# Editing a minibinder against 7,8-dihydroneopterin aldolase

The target was 7,8-dihydroneopterin aldolase from a Gemmatimonadota bacterium: MSELARITLSDMGVMGFHGHLAAEKELGQRFELDVELYVDVDAAGESDNLDDAVNYEKVYKLVESIVADNRFNLLEALATEIADTVYEEFDVEGLTLRIRKPHVPYCPNLGHVEIEVERGRTAE

The starting design was a 93-residue minibinder: RRYPALSLEEFVEIYVRIAREEKGAFGRAFYAYLTGGPPVSIDDLSPDERRELGEDSWLFFAHLRDVQRSEPSLQSPEDVKALFRRLLERLRQ

The site on the target included a helical stretch around Leu27, strand residues Met15, Gln29 and Arg30, and a loop carrying Pro102, His103, Tyr106 and Pro108. The binder faced it mainly with helices 2 and 3.

All structures and binding outcomes here were computed, not measured. Each candidate was compared with the parent sequence, meaning the best design up to that point.

## Alanine in place of Gly54

Alanine at position 54 was predicted to bind more weakly than the parent sequence. In helix 3, glycine had only grazed the target's Met15 and Arg30, whereas alanine pressed against them. The added methyl group may have crowded a close approach.

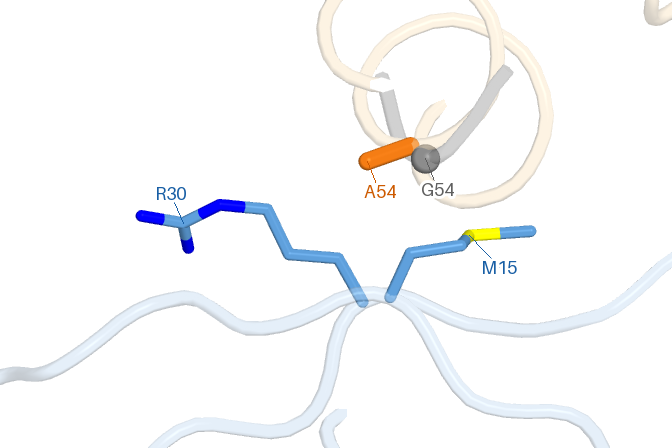
Alanine in place of Gly54, with the old side chain gray, the new one orange, and target Met15 and Arg30 blue. The close-ups each come from a single predicted structure, whose polar contacts are dashed; some don't hold up in repeat predictions, and the text doesn't count them.

## Tyrosine in place of Trp58

The computed binding call for tyrosine at position 58 was a loss. The helix 3 tryptophan had rested against target Pro102 and His103, hydrogen-bonding to the latter. Tyrosine kept that packing and reached target Arg30, but lost the hydrogen bond, a plausible cost.

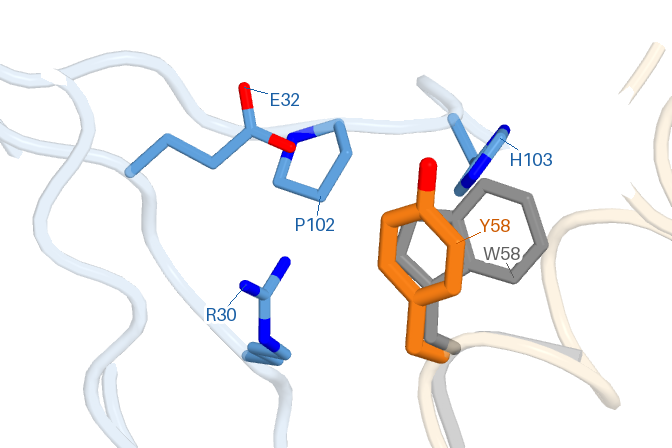
Tyrosine in place of Trp58, beside target Arg30, Glu32, Pro102 and His103.

## Tyrosine in place of Arg65

Substituting tyrosine at position 65 sharply reduced predicted affinity. From helix 3, arginine had hydrogen-bonded to target His103 and lain against it and Pro108. The candidate could not be placed reliably, perhaps because a rigid ring cannot mimic arginine's flexible reach.

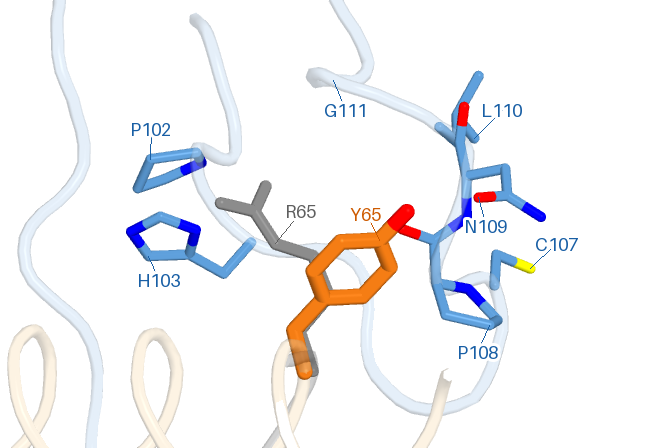
Tyrosine in place of Arg65, overlaid on the parent's pose near target His103 and Pro108.

## Valine in place of Phe30

In this binder, valine at position 30 greatly reduced modelled binding. Both side chains touched target Leu27 from helix 2, but the smaller valine probably covered it less well. Binder Ile42 also lost its packing with target Ala68, as did binder Arg65 with target His103.

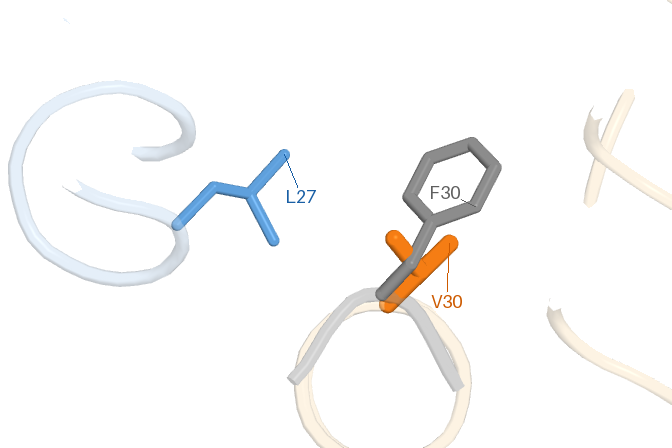
Valine in place of Phe30, beside target Leu27.

## Lysine in place of Leu53

Engineered into the parent sequence, lysine at position 53 was predicted to loosen binding severely. The helix 3 leucine had nestled against target Met15. No dependable binding arrangement emerged with lysine, suggesting that this greasy patch tolerated a charge poorly.

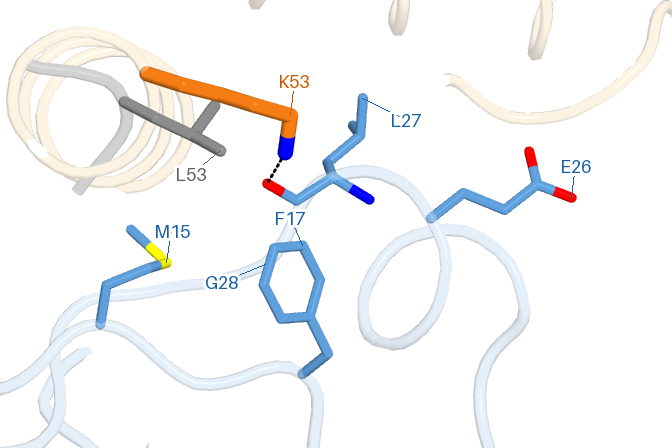
Lysine in place of Leu53, near target Met15, Phe17 and Leu27.

## Serine in place of Glu55

Against the parent sequence, serine at position 55 came out weaker in prediction. Glutamate had formed a salt bridge from helix 3 to target Arg30, while the short, neutral serine made no lasting target contact. Binder Gln68 also lost its hydrogen bond to the backbone of target Tyr106.

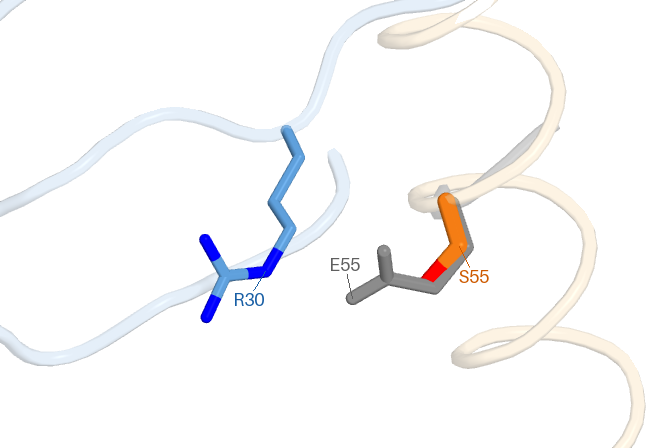
Serine in place of Glu55, beside target Arg30.

## Glutamine in place of Trp58

The prediction for glutamine at position 58 was a loss of binding. Glutamine touched target Arg30 and His103, but gave up the Pro102 packing and His103 hydrogen bond. New contacts from binder Ser57 and Leu64 apparently did not make up for the missing indole ring.

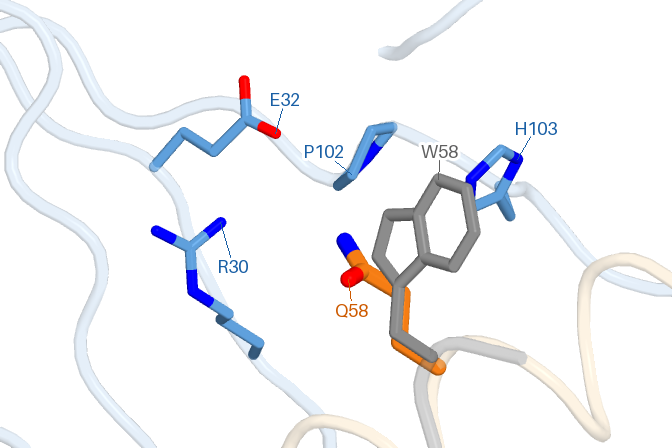
Glutamine in place of Trp58, beside target Arg30, Glu32, Pro102 and His103.

## Alanine in place of Tyr31

Substituting alanine at position 31 enhanced predicted affinity, and the edit was carried forward. Neither residue at this helix 2 position held steady contact with the target. Elsewhere, binder Leu53 now reached target Phe17, and binder Trp58 reached target Arg30. Removing the bulky ring may have let the helices settle differently.

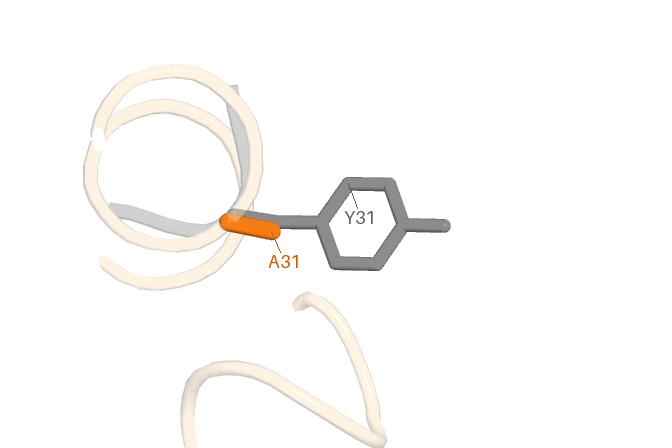
Alanine in place of Tyr31, with no target residue near enough to draw.

## Tyrosine in place of Trp58, alongside Ala31

In the new parent sequence, tyrosine at position 58 greatly reduced computed binding. It still touched target Pro102 and His103, but lost the His103 hydrogen bond and Arg30 packing. The salt bridge between binder Glu55 and target Arg30 vanished too, which may explain why the edit cost more here.

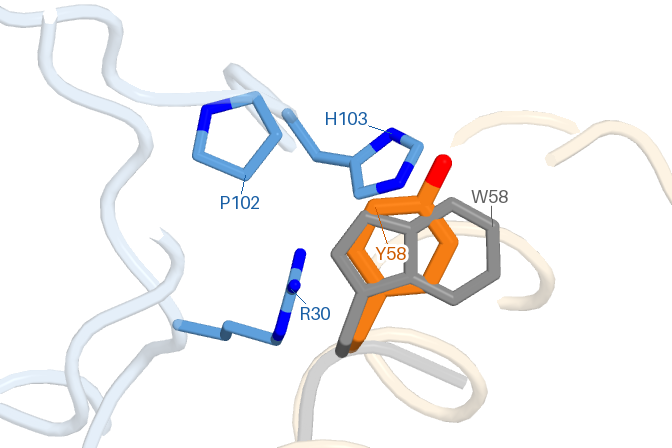
Tyrosine in place of Trp58, beside target Arg30, Pro102 and His103.

## Histidine in place of Phe61

Built into the parent sequence, histidine at position 61 tightened predicted binding and was kept with Ala31. The helix 3 phenylalanine had spanned target Ala23, Leu27, Gln29, His103 and Pro105. Histidine retained only Gln29 and His103, polar neighbours that may suit its polar ring.

The surrounding contacts shifted as well. Binder Tyr33, Ser57 and Leu64 gained packing with target Leu27, Met15 and His103, respectively, while binder Phe26, Tyr33 and Pro39 let go of target Leu27, Ala22 and Glu26. The benefit may have come from this wider rearrangement.

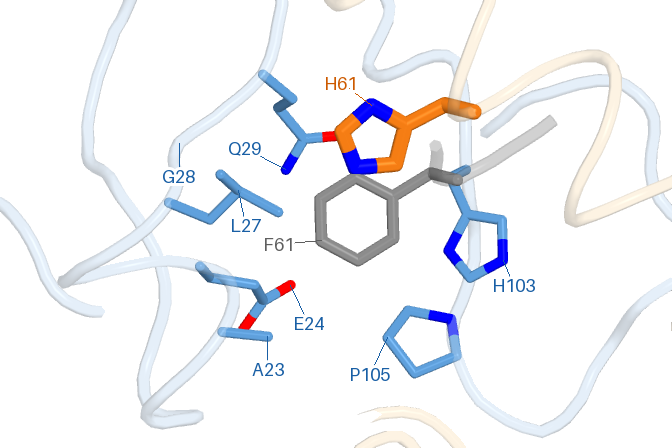
Histidine in place of Phe61, among target Ala23, Leu27, Gln29, His103 and Pro105.

## Tryptophan in place of Gly54

Compared with the updated parent sequence, tryptophan at position 54 was predicted to bind far more weakly. Where glycine had skimmed target Met15 and Arg30, the large ring probably lacked room, and the binder's placement became uncertain.

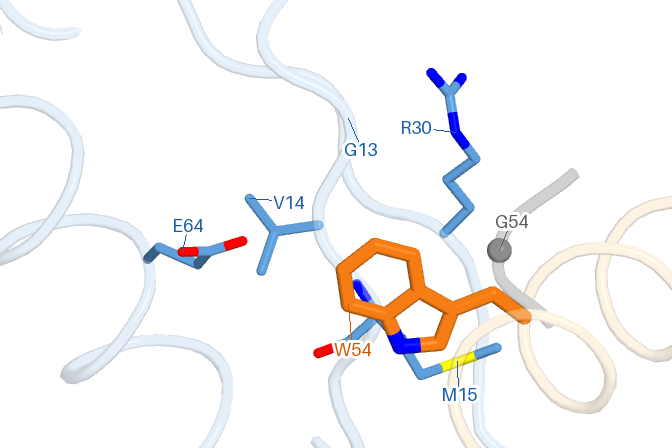
Tryptophan in place of Gly54, near target Gly13, Val14, Met15 and Arg30.

## Glutamate in place of Gln68

The computed call for glutamate at position 68 was a large loss. In this parent sequence, the helix 3 glutamine hydrogen-bonded to target His103 and leaned on Pro108. Glutamate has a similar shape but adds a charge and cannot donate a hydrogen bond. Either change could explain why no convincing complex emerged.

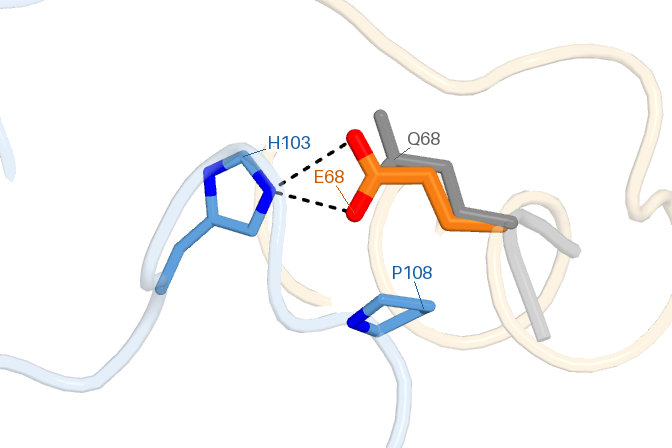
Glutamate in place of Gln68, beside target His103 and Pro108.

## Leucine in place of Arg50

Substituting leucine at position 50 cut predicted affinity steeply. This helix 3 arginine had no persistent target contact, yet the candidate could not be positioned with confidence. The contacts did not explain the result.

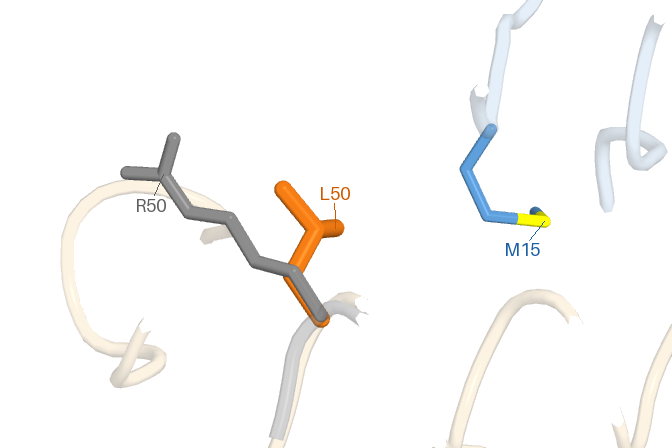
Leucine in place of Arg50, overlaid on the parent's pose near target Met15.

## Tryptophan in place of Arg69

In this binder, tryptophan at position 69 strongly reduced expected binding. The helix 3 arginine had lain along target Pro108 and hydrogen-bonded to its backbone. Tryptophan left the complex uncertain, possibly because its stiff ring could not present a donor in the same spot.

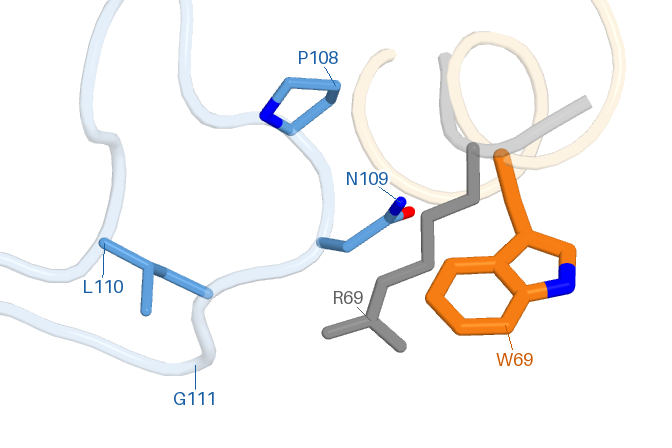
Tryptophan in place of Arg69, beside target Pro108 through Gly111.

## Phenylalanine in place of Arg69

Introduced into the parent sequence, phenylalanine at position 69 greatly loosened modelled binding. No reliable placement was found. Aromatic rings often pair well with proline, but this side chain could not replace arginine's hydrogen bond to the target's Pro108 backbone.

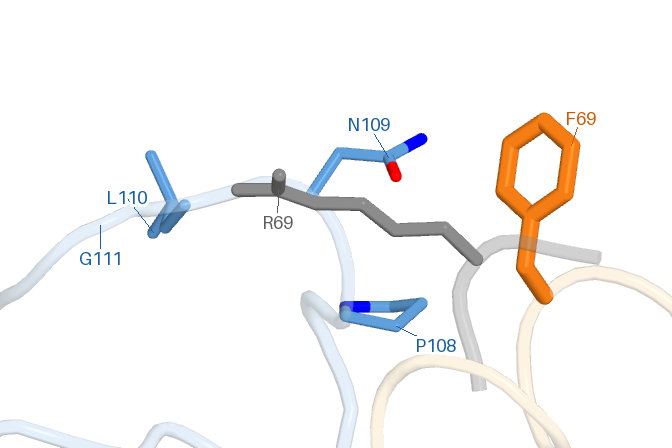
Phenylalanine in place of Arg69, beside target Pro108 through Gly111.

## Glutamine in place of Tyr33

Relative to the parent sequence, glutamine at position 33 was far weaker in prediction. From helix 2, tyrosine had covered target Ala23, Glu26 and Leu27. The candidate had no trustworthy bound structure, suggesting that this helical surface favored a broad ring over a slim amide.

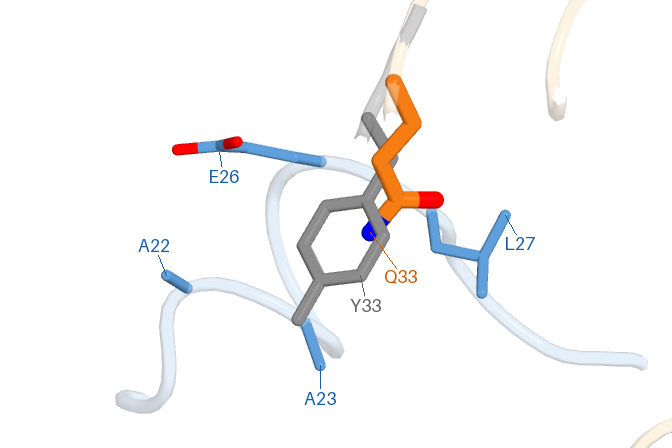
Glutamine in place of Tyr33, overlaid on the parent's pose near target Ala22, Ala23, Glu26 and Leu27.

## Tyrosine in place of Ser76

The binding prediction for tyrosine at position 76 was a heavy loss. Serine, in the loop before helix 4, had sat against target Tyr106. The much larger side chain may have crowded that contact, though the modelled complex was too uncertain to tell.

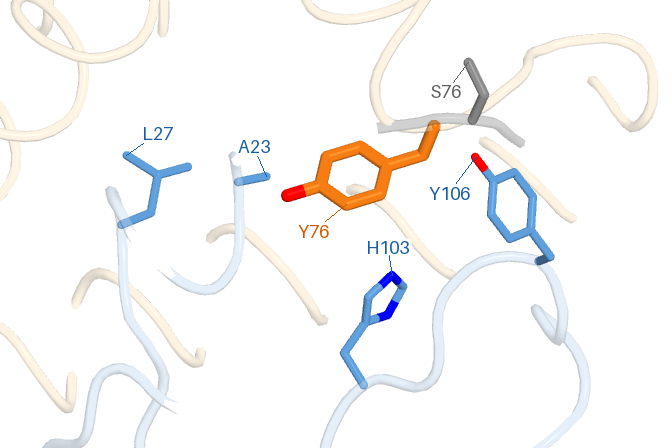
Tyrosine in place of Ser76, with target Ala23, Leu27, His103 and Tyr106.

## Aspartate in place of Arg69

Substituting aspartate at position 69 drastically lowered computed affinity. The binder's position was again unresolved. Short and negatively charged, aspartate lacks both the reach and the donor groups that arginine had brought to target Pro108.

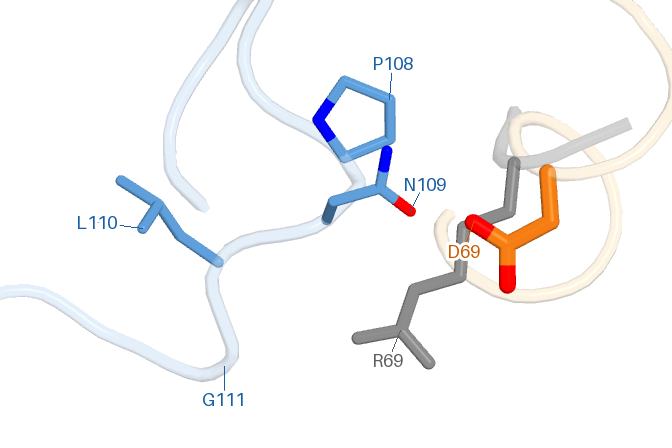
Aspartate in place of Arg69, overlaid on the parent's pose near target Pro108 through Gly111.

## Methionine in place of Gly54

In this binder, methionine at position 54 sharply reduced predicted binding. It pressed against target Gly13, Val14, Met15 and Arg30, where glycine had merely brushed Met15 and Arg30. As with alanine and tryptophan, added bulk probably kept helix 3 from seating comfortably.

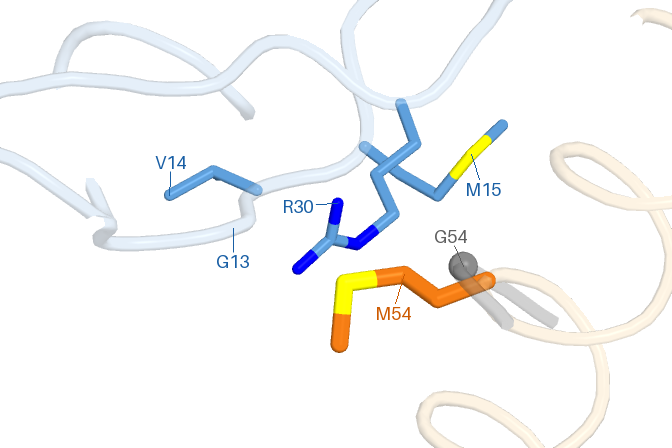
Methionine in place of Gly54, beside target Gly13, Val14, Met15 and Arg30.

## The resulting design

The best design carried alanine in place of Tyr31 and histidine in place of Phe61. Its interface was modelled with confidence, and it was predicted to bind far better than the start.

Its sequence was: RRYPALSLEEFVEIYVRIAREEKGAFGRAFAAYLTGGPPVSIDDLSPDERRELGEDSWLFHAHLRDVQRSEPSLQSPEDVKALFRRLLERLRQ

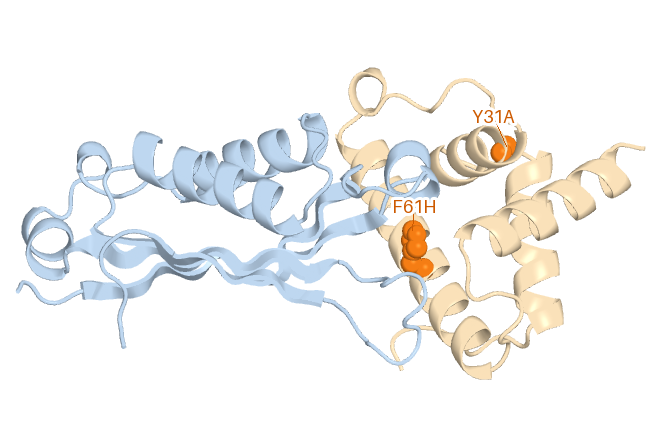
The whole complex, with the target pale blue, the binder pale orange, and binder Ala31 and His61 as orange spheres.

## What this target wants from a binder

The predictions favored hydrophobic cover for the target's Leu27 region and Met15, supplied by the binder's aromatic Phe30 and Tyr33 and aliphatic Leu53. Around target Arg30 and Pro102, they favored an acidic residue at binder position 55 and a tryptophan at 58.

Along the target loop holding His103 and Pro108, they preferred polar side chains able to donate hydrogen bonds: binder His61, Arg65, Gln68 and Arg69. In the best design, Arg65 bonded to the backbone of target Pro102 and Gly111.

Small residues fared better at binder positions 31, 54 and 76. The predictions argued against added bulk at 54, lysine at 53, glutamate at 68, and aromatic replacements for Arg65 or Arg69. They also favored keeping binder Arg50, which, like position 31, mattered without steadily touching the target.